Q: How does a nanobody grip an oily, largely helical patch bordered by charged and polar groups? The target is the anti-sigma B factor antagonist of Solidesulfovibrio carbinolicus.

Target: MNNTNTAVTIALTGDITHANSSQWHERLLAALHDVKGLVVDAADLRMLSSAGLRMLLLLHRTAASRGQLLALASLPAAARDVMSVTGFLQHFAVYDNVEEAQKVLQAQP

Starting nanobody: QVQLVETGGGSVQAGDSLTLSCAASERLFSFDALGWYRQVPGKEREPVAALLVDIDLINYADSVEGRFTISRDNAKNTMYLRMSSLKPEDTAVYYCAAIRFSYDLGVVIYWGQGTQVTVSS

Modelled complex:
């Protein structure tokens, strides 16, 4: 239940580690404020640690509880492999690029 | 050089429980993730359960959540899959895996030999 028809995009970049995952979590949560949904642009993501996976799962749960849409776009092969083999990928809507993700999210009623 | 050996497979009836064991040749703490996978002939191997070693975060496939439990005993270098309320659909070859995250290759997976689980109605 959001007050806008906008799906926003935020880039997730670099190494997502135990040391920085809380700051990323807060930044991404702030981006979910009063929006239809969020596209996480992962094109410049280098490393996704266990703390990063946990952070994404928590973000997913928050978006779902608020009825907001969450998508991951442009996952590098390394991050996709980690998420796939650990079974985390099943929790997310994943797209090849931001443009496709935005198109799908904005088409939702 | 990493060797994983599964034991505990077999034939059981629907509703039964079965525990699989996987002994590793290295300390479990040397891996980033541990997991169990299964394969039905003609289909791709699919994840069943995974454990992220450094934070003990566990993820299950939807089809087994609430029925299966992954666990480990670091002192014995052994991981386990406790399977309860087994269904015929759980019939598969089960593989344990140890996983290292590599920035060059994404992941490196070390597989066990597989153990058959057959669930009869």
């Amino acid at each position: 239940m959001n007050n806008t028809n906008t799906a926003v995009t935020i880039a997730l970049t670099g190494d997502i580690t135990h040391a920085n995952s809380s700051q990323w979590h807060e930044r991404l949560l702030a981006a979910l404020h009063d929006v239809k949904g969020l596209v996480v642009d992962a094109a410049d993501l280098r490393m996704l640690s266990s703390a990063g996976l946990r952070m994404l799962l928590l973000l997913h749960r928050t978006a779902a509880s608020r009825g907001q849409l969450l998508a991951l776009a442009s996952l590098p092969a390394a991050a996709r492999d980690v998420m796939s083999v650990t079974g985390f990928l099943q929790h997310f809507a994943v797209y090849d690029n931001v443009e496709e993700a935005q198109k799908v999210l904005q088409a939702q009623p | 050089q990493v060797q994983l050996v599964e034991t505990g497979g077999g034939s059981v009836q629907a509703g039964d429980s079965l525990t699989l064991s996987c002994a590793a040749s290295e300390r479990l703490f040397s891996f980033d993730a541990l997991g169990w996978y299964r394969q039905v002939p003609g289909k791709e191997r699919e994840p069943v359960a995974a454990l992220l070693v450094d934070i003990d975060l566990i993820n299950y496939a939807d089809s087994v959540e609430g029925r299966f439990t992954i666990s480990r005993d670091n002192a014995k270098n052994t991981m386990y899959l406790r399977m309860s309320s087994l269904k015929p659909e759980d019939t598969a070859v089960y593989y344990c895996a140890a996983i290292r995250f590599s920035y060059d290759l994404g992941v490196v997976i070390y597989w066990g030999q597989g153990t058959q689980v057959t669930v009869s109605s």

A: It brings side chains from CDR2, CDR3 and its framework. All structures and outcomes here are computed, not measured. Each variant carries replacements in the binder and is compared with the reference, the best design so far. Numbering is sequential along each chain.

Q: Would leucine 52 to serine with leucine 57 to asparagine help or hurt? Both leucines touch target Phe88; the first also meets Ser50 and Leu53, the second Arg54.

A: Predicted binding is far worse. No reliable pose emerges, perhaps because polar groups cover target Phe88 poorly.

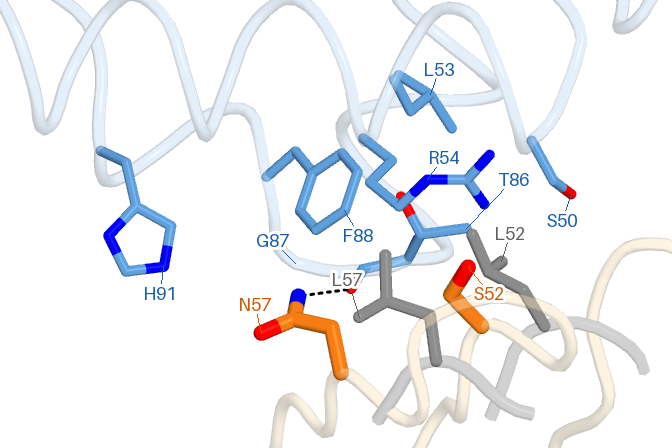
Leucine 52 to serine and leucine 57 to asparagine (old gray, new orange) beside target Leu53 and Phe88 (blue). Throughout, dashed lines are the polar contacts of just the one model drawn; the text goes by what most predictions agree on, which may be fewer bonds.

Q: Evaluate leucine 57 to phenylalanine, isoleucine 99 to valine, phenylalanine 101 to leucine and glycine 106 to phenylalanine. Binder Ile99 touches target Val85; binder Phe101, target Val82 and Thr86.

A: A worse binder is predicted. Position 57 gains target Leu57, but the smaller residues at 99 and 101 retreat from target Val85 and Thr86, possibly outweighing that.

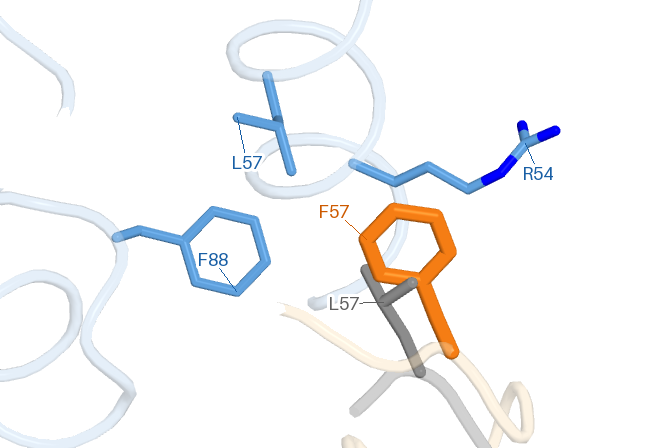
Leucine 57 to phenylalanine beside target Arg54, Leu57 and Phe88.

Q: Are alanine 50 to histidine, leucine 52 to serine, aspartate 54 to asparagine and phenylalanine 101 to tryptophan worthwhile? The alanine touches target Thr86; the aspartate hydrogen-bonds target Ser50.

A: Probably not; predicted binding falls sharply. Placement becomes uncertain, perhaps through crowding or lost packing.

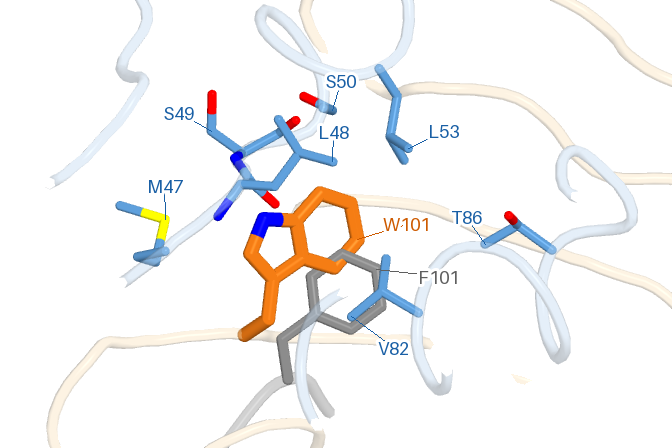
Phenylalanine 101 to tryptophan beside target Val82 and Thr86.

Q: Would leucine 57 to arginine and isoleucine 109 to leucine help or hurt? The isoleucine rests against target Val85.

A: Expected binding is far worse. Position 109 now only grazes that valine, and the arginine approaches target Arg61, suggesting repulsion.

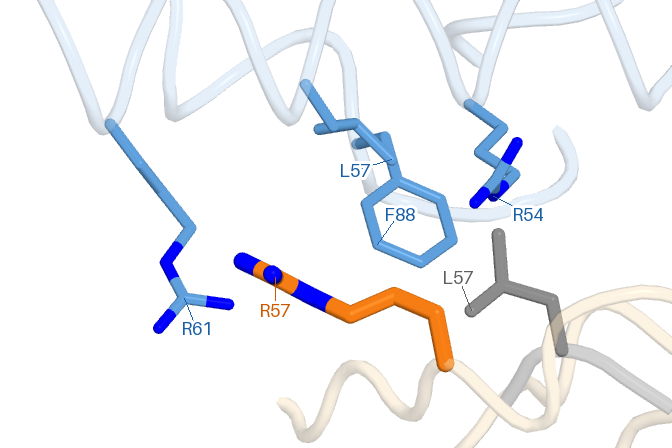
Leucine 57 to arginine beside target Arg54, Arg61 and Phe88.

Q: Evaluate leucine 105 to arginine and valine 107 to proline. The leucine has no lasting contact; the valine touches target Asp81, Val82 and Val85.

A: A better binder is predicted, and it becomes the reference. Contacts at both positions are unchanged and don't explain the gain; proline might stiffen the loop.

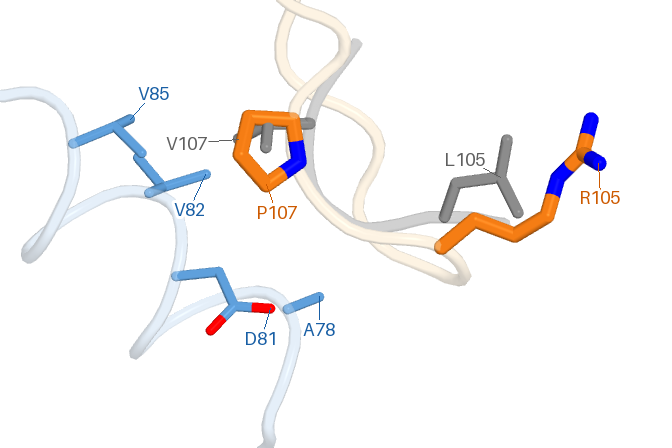
Valine 107 to proline and leucine 105 to arginine, with target Asp81, Val82 and Val85.

Q: Are leucine 52 to aspartate, aspartate 54 to asparagine, glycine 106 to glutamate and isoleucine 109 to leucine worthwhile? Binder Asp54 now hydrogen-bonds target His18 and Ser50; the glycine grazes target Ala78.

A: Probably not; a large loss is predicted, without a dependable pose. Burying charge at 52 may contribute.

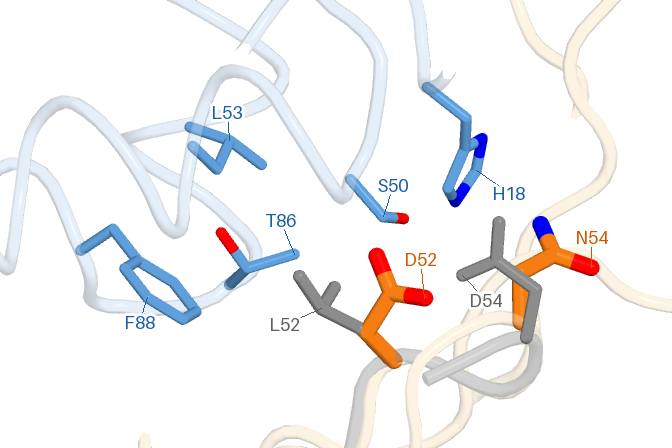
Leucine 52 to aspartate and aspartate 54 to asparagine, overlaid on the earlier pose beside target Ser50 and Phe88.

Q: Would leucine 52 to tyrosine, asparagine 59 to glutamine, isoleucine 99 to tyrosine and phenylalanine 101 to isoleucine help or hurt? The asparagine hydrogen-bonds the target's His91 and its backbone at Thr86 and Gly87.

A: Modelled binding is far worse, and the arrangement unresolved. Larger side chains may disrupt the fit.

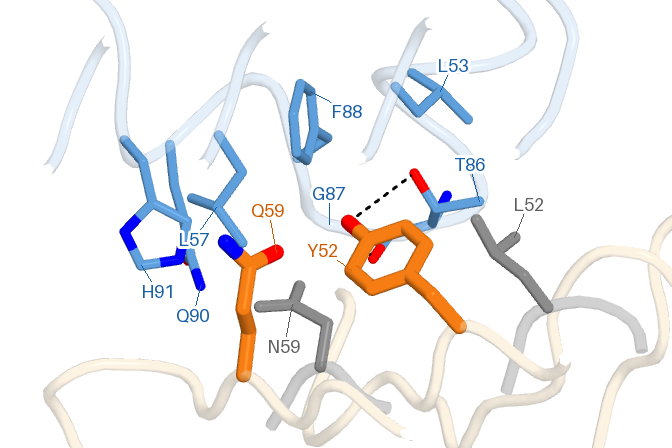
Asparagine 59 to glutamine and leucine 52 to tyrosine beside target Phe88 and His91.

Q: Evaluate leucine 52 to alanine, aspartate 54 to serine, asparagine 59 to glycine and isoleucine 99 to leucine, at contacts including target Ser50, Val85 and Phe88.

A: A far worse binder is expected. No convincing complex forms, plausibly because packing and hydrogen bonds disappear together.

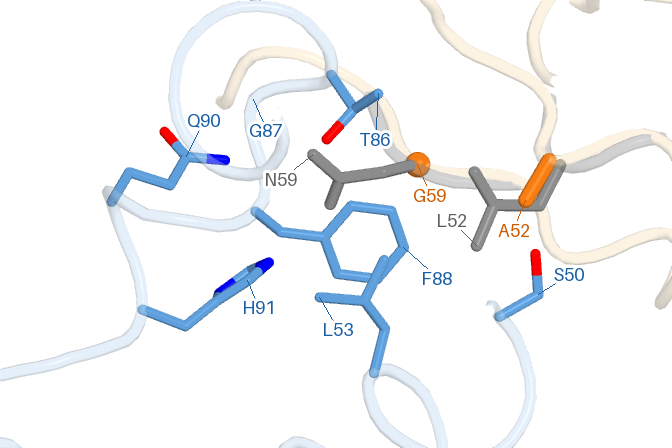
Asparagine 59 to glycine and leucine 52 to alanine, overlaid on the earlier pose beside target Gly87 and Phe88.

Q: Are leucine 52 to phenylalanine, aspartate 54 to glutamate, isoleucine 99 to glutamine and tyrosine 103 to arginine worthwhile? The tyrosine lies against target Met47 and Leu48.

A: Probably not; predicted binding falls. The arginine forms a salt bridge with target Asp15, but lost hydrogen bonds at 54 and looser packing at 99 may cost more.

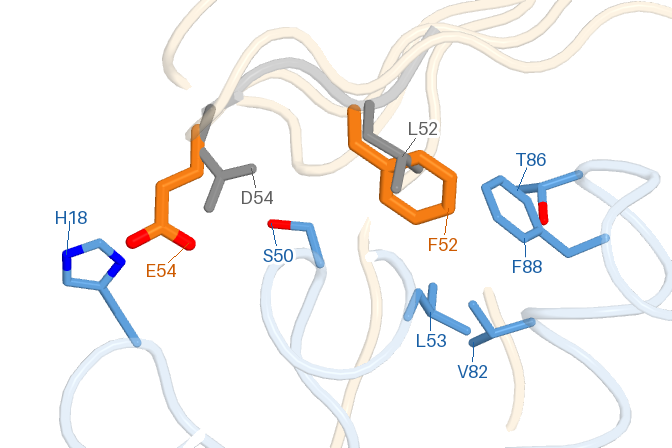
Leucine 52 to phenylalanine and aspartate 54 to glutamate beside target His18, Ser50 and Phe88.

Q: Would leucine 57 to isoleucine, phenylalanine 101 to tyrosine, tyrosine 103 to isoleucine and isoleucine 109 to asparagine help or hurt? Their target partners include Phe88, Val82, Met47 and Val85, respectively.

A: Predicted binding is far worse. Without a trustworthy pose, the cause is unclear.

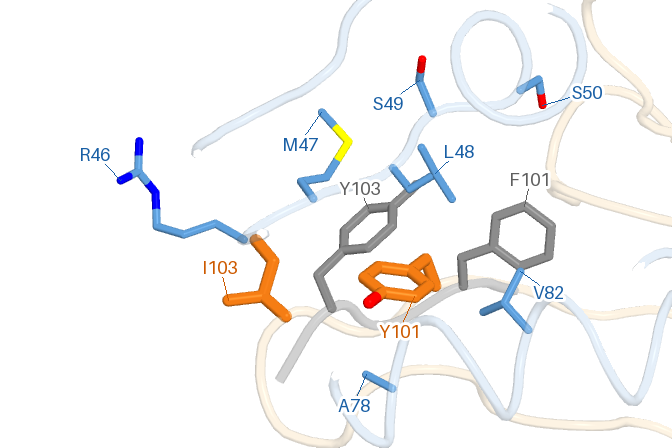
Phenylalanine 101 to tyrosine and tyrosine 103 to isoleucine, overlaid on the earlier pose beside target Met47 and Val82.

Q: Evaluate phenylalanine 29 to serine and aspartate 104 to glycine. The phenylalanine lacks a stable contact; the aspartate brushes target Ala78.

A: Predicted binding is about equivalent. The serine stays unengaged and the glycine only skims target Arg46 and Ala78, so little seems at stake.

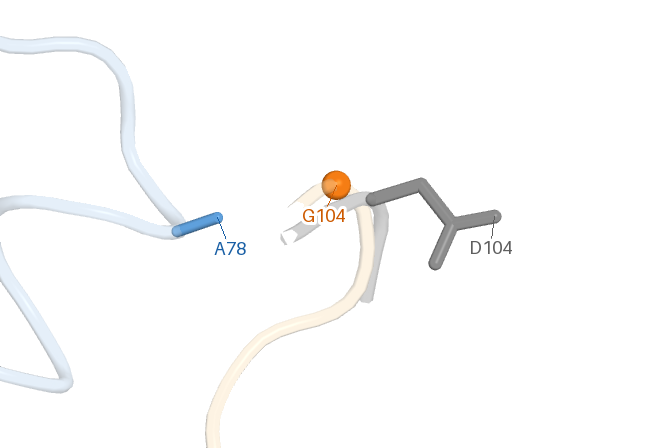
Aspartate 104 to glycine beside target Ala78.

Q: Are leucine 52 to serine, aspartate 54 to glutamate, asparagine 59 to serine and tyrosine 103 to tryptophan worthwhile? Their contacts include target Met47, Ser50 and Phe88.

A: Probably not; binding is expected to weaken. The tryptophan adds target Ala79 and Val82, and binder Ser52 hydrogen-bonds target Ser50. Losing hydrophobic packing at 52 and the bonds from 59 to target Thr86 and His91 may matter more.

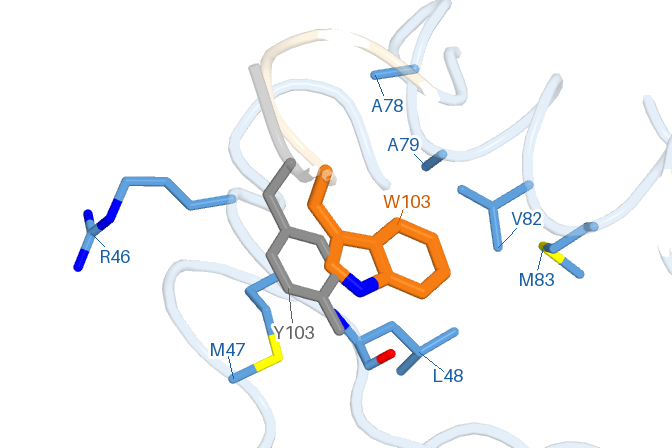
Tyrosine 103 to tryptophan beside target Met47, Ala79 and Val82.

Q: Would phenylalanine 29 to tyrosine, isoleucine 55 to valine, aspartate 104 to arginine and isoleucine 109 to valine help or hurt? Binder Ile55 touches target Ser50 and Arg54.

A: Neither, by prediction. Binder Val55 keeps both partners, and looser contact between position 109 and target Val85 seems tolerated.

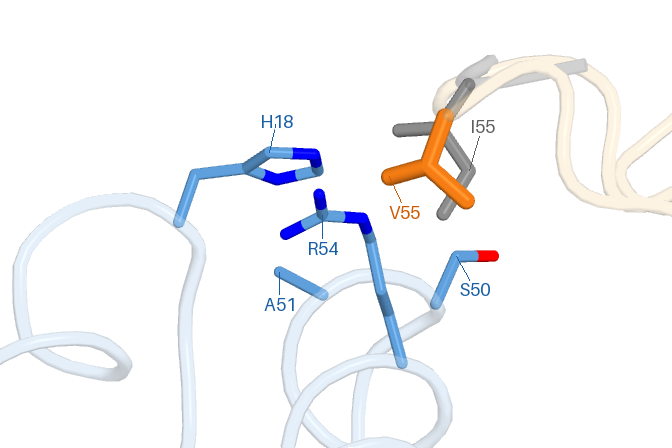
Isoleucine 55 to valine beside target Ser50 and Arg54.

Q: Evaluate tyrosine 103 to aspartate and glycine 106 to alanine, where the originals meet target Met47 and Leu48 and graze Ala78.

A: A worse binder is predicted. The new residues only brush target Ala78 and Asp81; the tyrosine's lost packing is a likely cause.

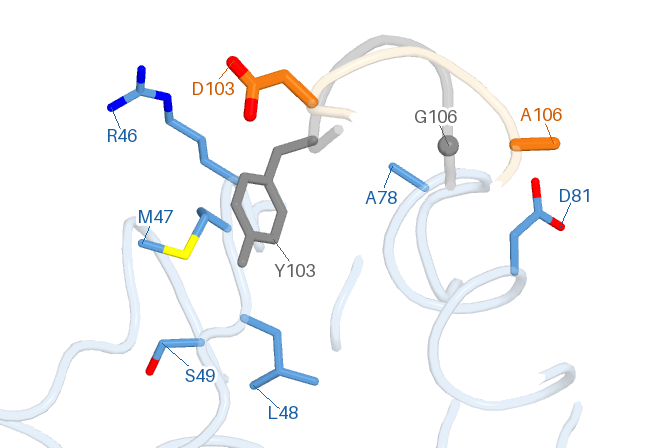
Tyrosine 103 to aspartate and glycine 106 to alanine beside target Met47, Ala78 and Asp81.

Q: Is phenylalanine 29 to serine, off the interface, worthwhile with isoleucine 55 to valine, beside target Ser50 and Arg54?

A: Not for binding; little change is expected. The valine adds target Ala51, apparently to little effect.

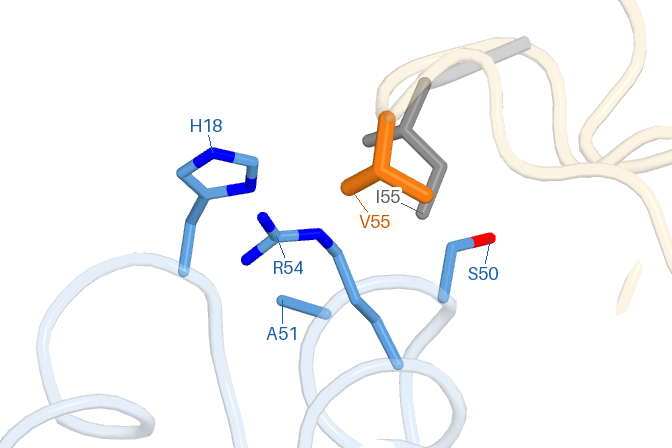
Isoleucine 55 to valine beside target Ser50, Ala51 and Arg54.

Q: Would isoleucine 55 to valine, tyrosine 103 to arginine, aspartate 104 to glycine and glycine 106 to serine help or hurt? The tyrosine covers target Met47 and Leu48; positions 104 and 106 hardly reach target Ala78.

A: Predicted binding improves, making this the reference. Binder Arg103 touches target Met47 and forms a salt bridge with target Asp15, despite nearby target Arg46. Binder Gly104 hydrogen-bonds that Arg46 backbone to backbone, and binder Ser106 hydrogen-bonds target Asp81. These links may work together, since the first three replacements each appear earlier in variants that bring no gain.

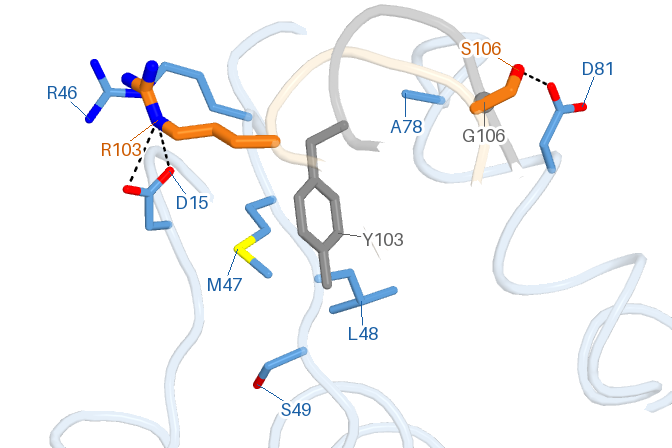
Tyrosine 103 to arginine and glycine 106 to serine beside target Asp15, Arg46 and Asp81.

Q: Which design is best overall?

A: This one, combining those four replacements with leucine 105 to arginine and valine 107 to proline. Its predicted binding is far better than the starting nanobody's, with moderate confidence in the interface.

Sequence: QVQLVETGGGSVQAGDSLTLSCAASERLFSFDALGWYRQVPGKEREPVAALLVDVDLINYADSVEGRFTISRDNAKNTMYLRMSSLKPEDTAVYYCAAIRFSRGRSPVIYWGQGTQVTVSS

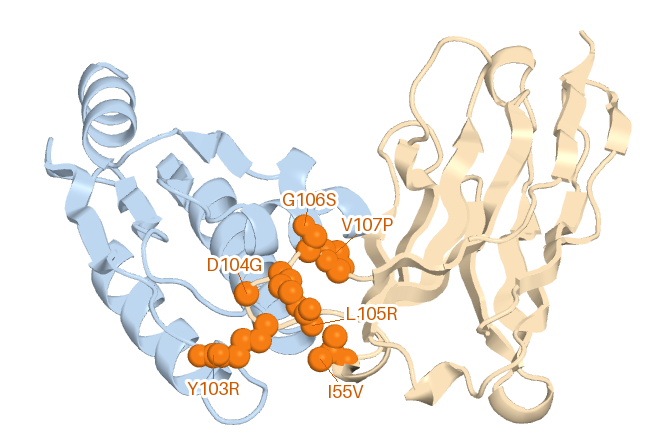
The final complex, target pale blue and binder pale orange, with changed side chains as orange spheres.

Q: What does this target want from a binder?

A: The predictions favor a hydrophobic centre: binder Leu52 and Leu57 against target Phe88, binder Phe101 over target Val82 and Thr86, and binder Ile99 and Ile109 on target Val85. Around it they favor matched polar groups: binder Asn59 bonding the target backbone and His91, binder Arg103 facing target Asp15, and binder Ser106 facing target Asp81. Binder positions 29, 55 and 104 tolerate the replacements tried.

They disfavor variants that replace the leucines at 52 or 57, put positive charge near target Arg61, or place aspartate at 103. Because every variant combines replacements, each single-position preference remains an inference.